The surface this nanobody covers on its target, a bacterial DUF1653 domain-containing protein, combines a hydrophobic stretch of helix with strands and loops dotted with prolines and charged residues.

Target sequence: MSDDNTASTADGESFGVEPGTYRHFKGARYEVIGVGRHSETEEPYVFYQTTTTPPTSWVRPLVMFVEPVSRDGYEGPRFARVEDAAD

Starting nanobody: QVQLVESGGGLVQAGGSLRLSCAASGSFDRILSMGWYRQAPGKERELVAAIVRDGYRHYADSVKGRFTISRDNAKNTVYLQMNSLKPEDTAVYYCNFVVTSIIGGRRRDDVYWGKGTPVTVSS

The predicted pose of the binder on its target:
Amino acid sequence: MSDDNTASTADGESFGVEPGTYRHFKGARYEVIGVGRHSETEEPYVFYQTTTTPPTSWVRPLVMFVEPVSRDGYEGPRFARVEDAAD
Amino acid sequence: QVQLVESGGGLVQAGGSLRLSCAASGSFDRILSMGWYRQAPGKERELVAAIVRDGYRHYADSVKGRFTISRDNAKNTVYLQMNSLKPEDTAVYYCNFVVTSIIGGRRRDDVYWGKGTPVTVSS
Repeated sequence: MSDDNTASTADGESFGVEPGTYRHFKGARYEVIGVGRHSETEEPYVFYQTTTTPPTSWVRPLVMFVEPVSRDGYEGPRFARVEDAAD
Repeated sequence: QVQLVESGGGLVQAGGSLRLSCAASGSFDRILSMGWYRQAPGKERELVAAIVRDGYRHYADSVKGRFTISRDNAKNTVYLQMNSLKPEDTAVYYCNFVVTSIIGGRRRDDVYWGKGTPVTVSS
């Protein structure tokens, strides 16, 4: 079977965008809670929150969450996973 | 280091077709998305189509129904089939990969671009 026949990845819900801390290219941190599909279009969306108390909740199409940004001297993904030493 | 090699651009008459290809080589663990962007002279670069890791395909409104993105994950290759081409599709087309590498147990996401392949659609 071709790879185009595979609707889901081995990662399932994250689709390569795993729960955890991400940094927006402007520097702010967010917590990705999960990835879900729009129930009618099946487009994957990322559910994420600010780190404030209380948090603000956001959703964004996955394609836009990972899209490249070339702005203000930065070249990279819009949101990048940070491997925080939260321990 | 990841290198992207594009092919398939060129000159075509309006109503014609072209197929673009872009293959990634180098070291990475996962592909988060593959896509095609284009830039016409004097305009900002715009998304044409993208396919994300789960296979969902996204298209700009201006190309829906005419362009088809596809991929071969075994070859780390993305394709753009461009049908019913119009003069306004004239641009340099760039492929784009967003990838993940795990280095020492740490995840790093990186963005790579091809050098661009010109497409000219004559009227």

Every structure and every effect on binding here comes from computation, not experiment. Numbering runs sequentially along each chain, without an antibody scheme. Each candidate carries edits to the parent sequence, the best binder design so far.

## Candidate 1

The edits are aspartate 54 to tyrosine, tyrosine 56 to tryptophan, aspartate 109 to glycine and valine 111 to alanine. In CDR2, binder Asp54 touches target Phe15 and forms a salt bridge with Arg37, while Tyr56 lies against target Glu42, Glu43 and Pro44. In CDR3, Asp109 grazes the target and Val111 covers target Pro68, Gly76 and Pro77. Do the edits tighten or loosen the modelled complex?

Result: They loosen it greatly. No reliable pose emerges, so no edit can be singled out.

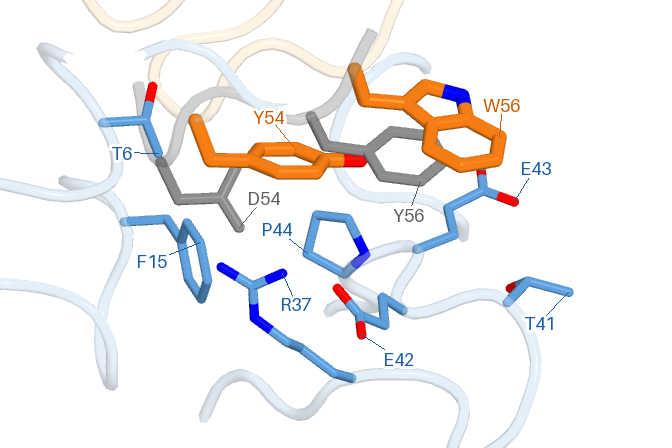
Aspartate 54 to tyrosine and tyrosine 56 to tryptophan near target Phe15, Arg37 and Glu42, with old side chains gray, new ones orange and target residues blue. Each close-up shows one of several predicted models, with close polar atoms joined by dashes; a bond that most other predictions lack is treated as absent in the text.

## Candidate 2

This candidate changes serine 33 to tryptophan, aspartate 54 to threonine, asparagine 96 to tyrosine and aspartate 109 to tyrosine. Binder Ser33 brushes target Val66, Asn96 rests on target Pro68, and the aspartates sit as before. Is predicted complex formation favoured or disfavoured?

Result: Strongly disfavoured, with no dependable pose. Three new aromatic side chains may crowd the interface.

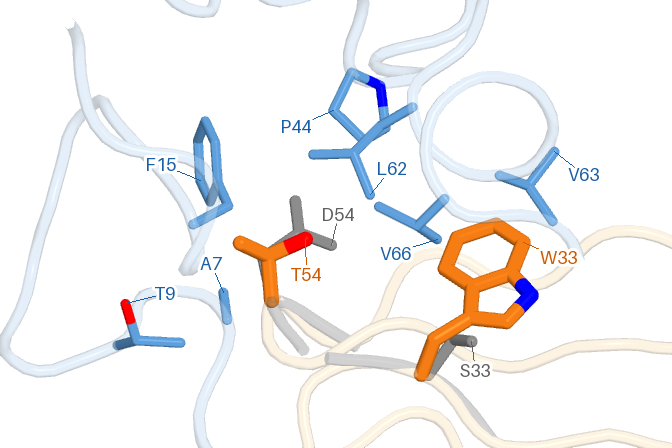
Aspartate 54 to threonine and serine 33 to tryptophan on the parent's pose, near target Phe15, Val63 and Val66.

## Candidate 3

Here the edits are arginine 30 to serine, tyrosine 56 to glutamine, asparagine 96 to isoleucine and arginine 107 to serine. Both binder arginines pair with target Glu18, and Arg107 also hydrogen-bonds to target Gly16 and Tyr22. Tyr56 and Asn96 meet target Pro44 and Pro68 respectively. Is the prediction better, worse or a tie?

Result: Far worse, and the binder cannot be placed confidently. Removing both partners of target Glu18 may contribute.

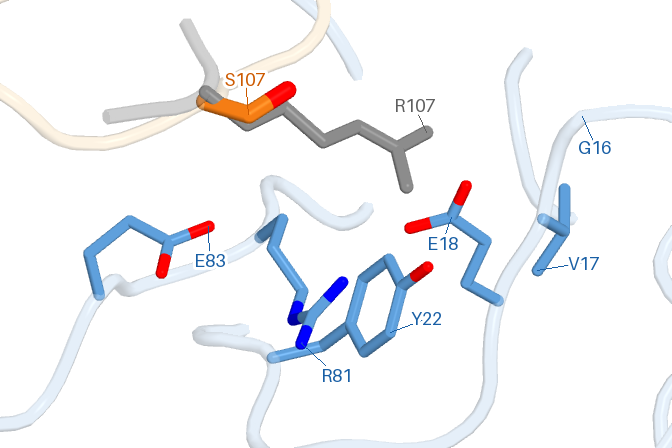
Arginine 107 to serine on the parent's pose, near target Gly16, Glu18 and Tyr22.

## Candidate 4

Take aspartate 54 to histidine, tyrosine 56 to arginine, valine 98 to serine and aspartate 109 to serine. The first two positions face target Arg37 and Glu42 to Pro44, while binder Val98 skims target Val66 and Asp109 skims target Pro77. Is it true that predicted recognition suffers?

Result: True, severely. The pose is uncertain, though trading away a salt bridge and an aromatic contact together is a plausible cause.

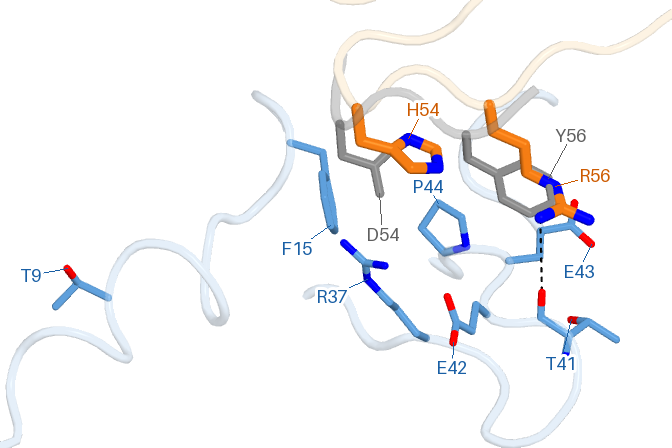
Tyrosine 56 to arginine and aspartate 54 to histidine near target Arg37, Glu42 and Glu43.

## Candidate 5

The edit is histidine 58 to lysine, at a CDR2 position resting on target Val63. How does it change modelled engagement?

Result: It strengthens engagement. Binder Lys58 still touches target Val63 and adds a salt bridge to Glu43, so a long, positive side chain seems to suit this boundary between hydrophobic and acidic surface. Binder Asp109 also gains a hydrogen bond to the backbone of target Arg81. This becomes the parent sequence.

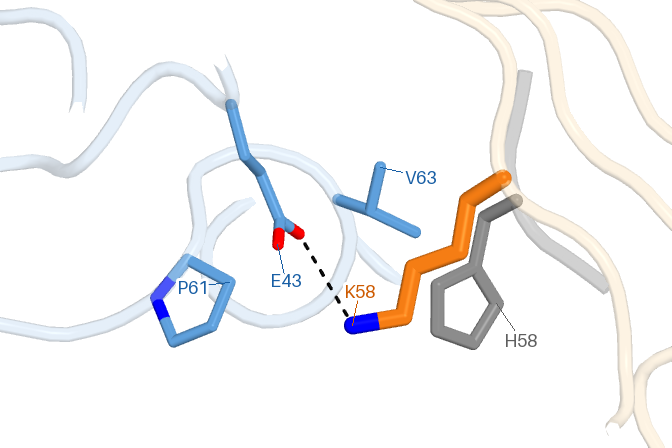
Histidine 58 to lysine near target Glu43, Pro61 and Val63.

## Candidate 6

The edits are alanine 50 to proline, aspartate 54 to glutamate, glycine 55 to alanine and aspartate 110 to glutamate. Binder Ala50 and Asp110 graze target Val63 and Pro77 respectively, Asp54 pairs with target Arg37, and Gly55 has no lasting contact. Does the modelled complex tighten or loosen?

Result: It loosens sharply, leaving no trustworthy pose. Adding proline and removing glycine could both strain the CDR2 backbone.

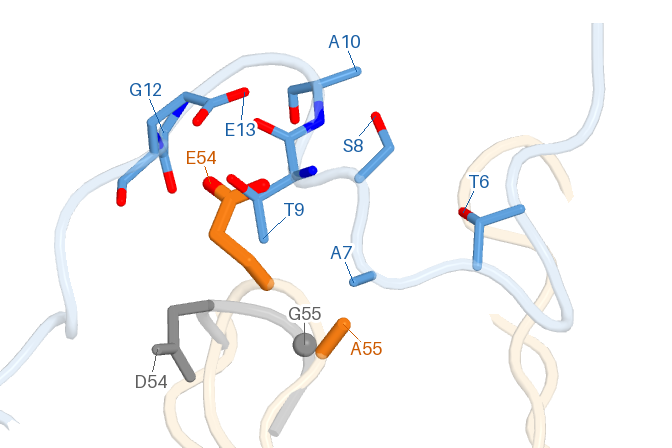
Aspartate 54 to glutamate and glycine 55 to alanine on the parent's pose, near target Thr9, Gly12 and Glu13.

## Candidate 7

Consider leucine 32 to tyrosine, asparagine 96 to glutamate and arginine 107 to leucine. These binder residues meet target Gly16, Pro68 and Glu18, respectively. Is computed complex formation favoured or disfavoured?

Result: Heavily disfavoured, without a credible pose. Leucine cannot form arginine's salt bridge, and a charge beside target Pro68 may also be costly.

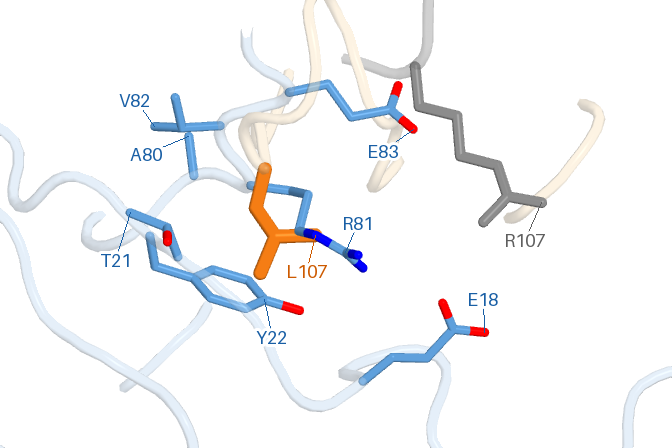
Arginine 107 to leucine on the parent's pose, near target Glu18, Tyr22 and Arg81.

## Candidate 8

This candidate changes serine 33 to leucine, arginine 53 to serine and threonine 100 to isoleucine. Binder Ser33 scarcely reaches target Val66, Arg53 lies on target Ser14 and Phe15, and Thr100 makes no consistent contact. Better, worse or a tie in the model?

Result: Better. Binder Leu33 packs against target Val63, Ser53 hydrogen-bonds to the backbone of target Phe15, and Ile100 reaches target Gly16. Added hydrophobic contact and a short polar link probably help, though their shares are unknown. All three edits enter the parent sequence.

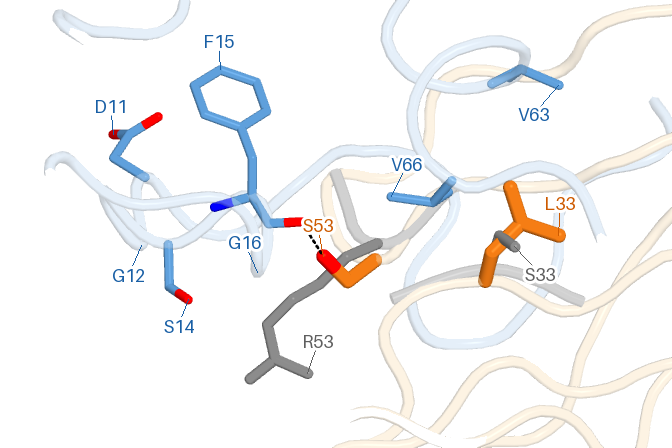
Arginine 53 to serine and serine 33 to leucine near target Ser14, Phe15, Val63 and Val66.

## Candidate 9

The edit is serine 101 to glutamate, at a CDR3 position with no stable target contact. Is it true that this impairs predicted recognition?

Result: Not true; recognition stays about steady. Binder Glu101 finds no lasting partner either, which likely makes its charge unimportant. The parent sequence is kept.

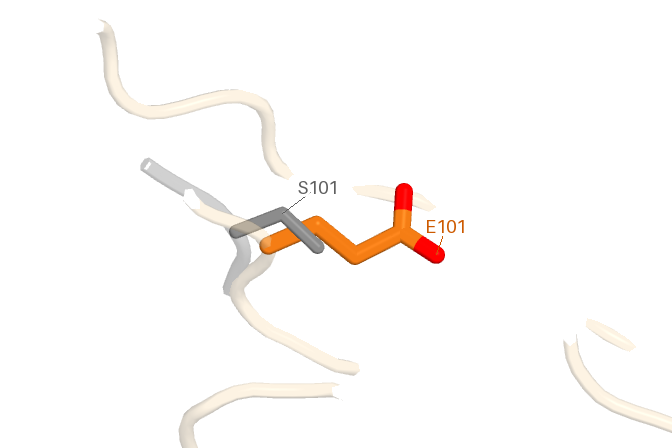
Serine 101 to glutamate, with no target residue close enough to draw.

## Candidate 10

Now take valine 52 to threonine, arginine 108 to tyrosine, aspartate 110 to arginine and valine 111 to alanine. Binder Val52 touches target Leu62, Val111 covers target Pro68, Gly76 and Pro77, and the other two have no regular contact. How does modelled engagement change?

Result: It strengthens. Binder Thr52 keeps target Leu62, Tyr108 stays free, and Arg110 brushes target Glu75 to Pro77. Ala111 gives up target Pro77, while binder Val98 settles onto both prolines, perhaps using room that alanine frees. Binder Leu33 moves from target Val63 to Val66. No edit earns separate credit, and all four join the parent sequence.

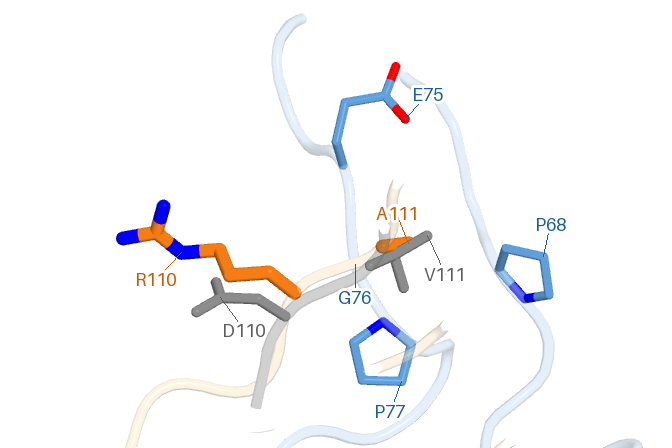
Valine 111 to alanine and aspartate 110 to arginine near target Pro68, Glu75, Gly76 and Pro77.

## Candidate 11

The edits are serine 53 to alanine, tyrosine 56 to glutamate, isoleucine 100 to valine and aspartate 109 to proline. Binder Ser53 and Asp109 now hydrogen-bond to the target backbone at Ser14 and Arg81 respectively. Tyr56 covers target Glu42 to Pro44, and Ile100 grazes target Gly16. Is the computed complex tighter or looser?

Result: Much looser, with no convincing pose. Both hydrogen bonds are at risk, and binder Glu56 would face two target glutamates.

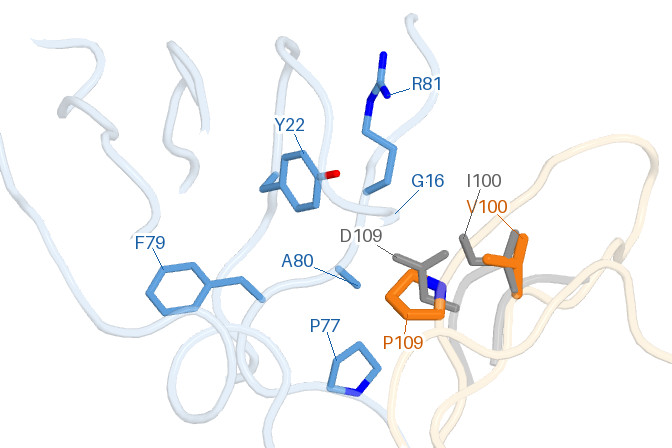
Aspartate 109 to proline and isoleucine 100 to valine on the parent's pose, near target Gly16, Pro77 and Arg81.

## Candidate 12

This candidate changes valine 98 to isoleucine, arginine 106 to leucine and arginine 110 to leucine. Binder Val98 sits on target Pro68 and Pro77, while the arginines lightly touch target Glu83 and Glu75. Is predicted complex formation favoured or disfavoured?

Result: Neither; it is essentially unaffected. Binder Ile98 keeps only target Pro68, Leu106 meets target Ala85, and Leu110 grazes target Pro77. These two positive charges appear dispensable, but the parent sequence stays.

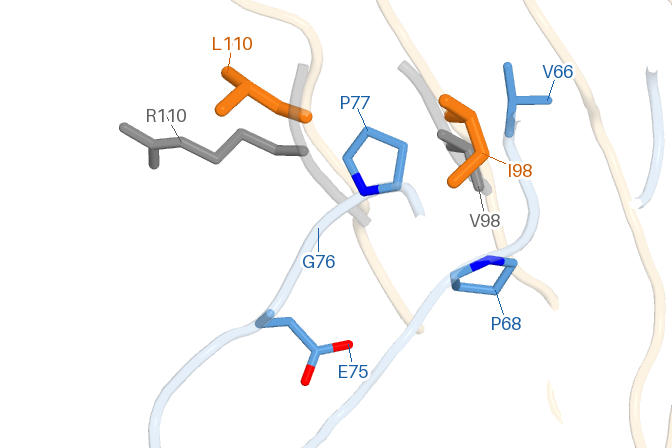
Valine 98 to isoleucine and arginine 110 to leucine near target Val66, Pro68 and Pro77.

## Candidate 13

The lone edit is aspartate 54 to glutamate, where the binder touches target Phe15 and pairs with Arg37. Does the model make it better, worse or a tie?

Result: A tie, so the parent sequence remains. Binder Glu54 keeps target Phe15 but loses the salt bridge. That bridge may be nonessential, or offset by new packing of binder Leu33 and Thr52 on target Val63 and Phe15.

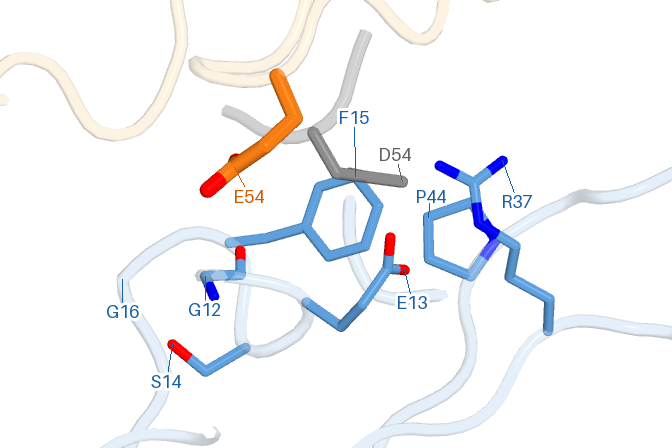
Aspartate 54 to glutamate near target Phe15, Arg37 and Pro44.

## Candidate 14

Consider serine 53 to methionine, valine 98 to asparagine and aspartate 109 to arginine. Binder Ser53 and Asp109 bond to the target backbone, and Val98 lies on target Pro68 and Pro77. Is it true that modelled recognition is impaired?

Result: True, badly, and the pose shifts. Binder Met53 meets target Phe15, Arg109 moves to target Val66, and Asn98 barely reaches target Pro68, which framework Tyr37 also leaves. Lost backbone bonds and poorer proline packing are likely costs.

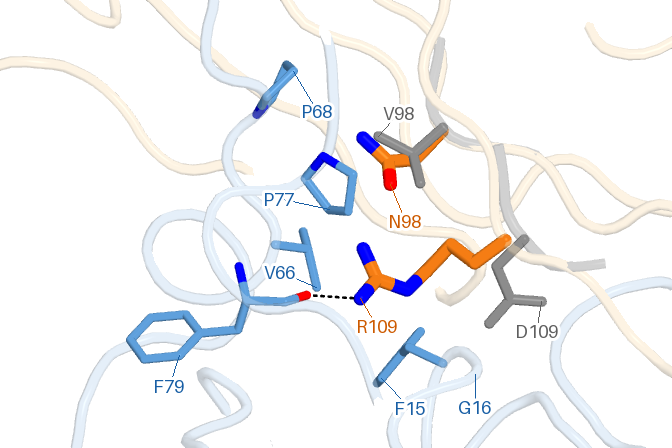
Aspartate 109 to arginine and valine 98 to asparagine near target Val66, Pro68 and Pro77, with the parent laid onto the candidate's pose.

## Candidate 15

The edits are tyrosine 56 to glycine, arginine 106 to glutamine and arginine 107 to glycine. Binder Tyr56 covers target Glu42 to Pro44, and Arg106 skims target Glu83. Arg107 bonds to the backbone of target Gly16 and lies against Arg81 and Glu83. What happens to predicted engagement?

Result: It weakens greatly, and no pose is reliable. The glycines remove two large contacting side chains and may make both loops too flexible.

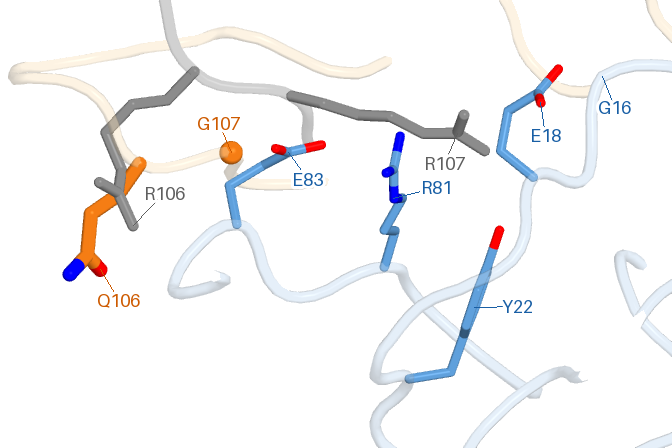
Arginine 107 to glycine and arginine 106 to glutamine near target Gly16, Arg81 and Glu83.

## Candidate 16

Here tyrosine 56 to tryptophan comes alone, replacing the ring on target Glu42, Glu43 and Pro44. Does it tighten or loosen the modelled complex?

Result: Neither, and the parent sequence stands. Binder Trp56 keeps those contacts and adds target Thr41, but binder Lys58 loses its salt bridge to target Glu43. The gain and loss may cancel.

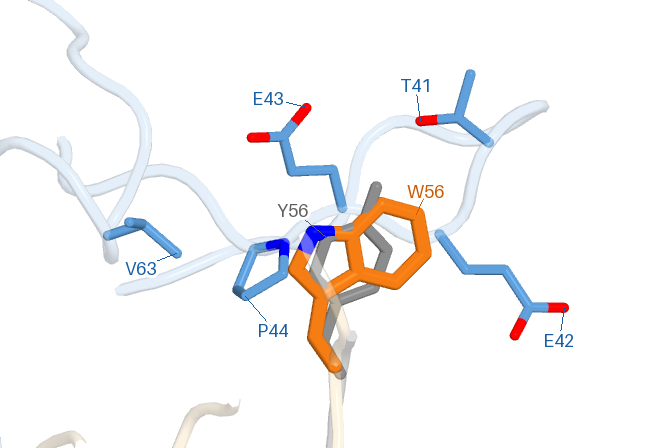
Tyrosine 56 to tryptophan near target Thr41, Glu42, Glu43 and Pro44.

## Candidate 17

This candidate changes leucine 33 to phenylalanine, aspartate 54 to tryptophan and alanine 111 to arginine. Binder Leu33 touches target Val66, Asp54 meets target Phe15 and Arg37, and Ala111 sits on target Pro68 and Gly76. Is computed complex formation favoured or disfavoured?

Result: Strongly disfavoured, in a different pose. Binder Phe33 and Arg111 both reach target Phe15, and Trp54 hydrogen-bonds to target Glu42. The larger side chains probably cannot fit the parent's arrangement, and their new contacts do not compensate.

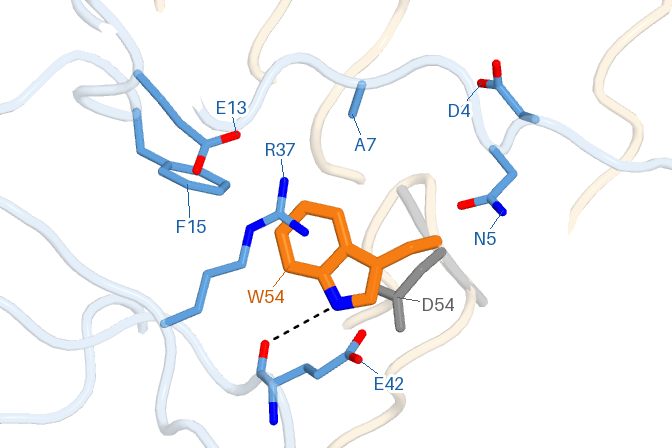
Aspartate 54 to tryptophan near target Phe15, Arg37 and Glu42, with the parent laid onto the candidate's pose.

## Candidate 18

The edits are arginine 30 to lysine, alanine 50 to lysine and arginine 106 to phenylalanine. In CDR1, binder Arg30 hydrogen-bonds to target Ser14 and pairs with Glu18. Ala50 and Arg106 just brush target Val63 and Glu83 respectively. Is the prediction better, worse or a tie?

Result: Worse. Binder Lys30 merely touches target Ser14, and Phe106 stays peripheral. Lys50 gains a salt bridge to target Glu67 and contacts Val63, which binder Lys58 leaves. Losing Arg30's polar links may outweigh that gain.

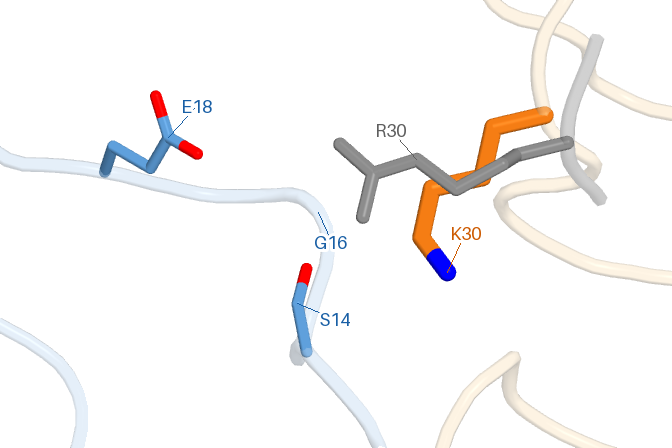
Arginine 30 to lysine near target Ser14, Gly16 and Glu18.

## What the predictions favour

The best design is candidate 10, which includes the edits from candidates 5 and 8. It has a confidently modelled interface and is predicted to bind far better than the start.

Final sequence: QVQLVESGGGLVQAGGSLRLSCAASGSFDRILLMGWYRQAPGKERELVAAITSDGYRKYADSVKGRFTISRDNAKNTVYLQMNSLKPEDTAVYYCNFVVISIIGGRRYDRAYWGKGTPVTVSS

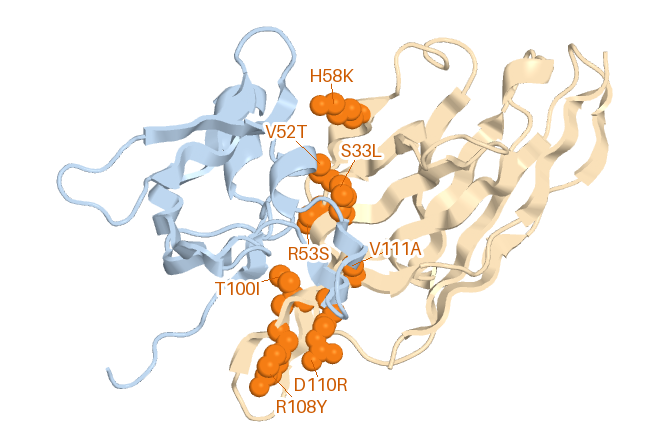
The final complex, with the target pale blue, the binder pale orange and side chains that differ from the start as orange spheres.

The predictions favour compact hydrophobic contacts in the middle of the site: binder Leu33 on target Val66, and Val98 and Ala111 around target Pro68, supported by Tyr37, Asn96 and Trp113. They also favour an aromatic ring at binder position 56, with Lys58 bridging target Val63 and Glu43. The lysine is the only edit that improves the prediction when tested alone.

Around this core, the modelled interface uses binder Arg30 for target Glu18, and Ser53, Arg107 and Asp109 for hydrogen bonds to the target backbone. Either acidic residue serves at binder position 54, and positions 101, 106 and 110 appear tolerant.

The predictions argue against several bulky additions at once, and against combinations that remove the ring at binder position 56, Arg107 or Asp109. Those warnings come from grouped edits, so the cost of each alone remains uncertain.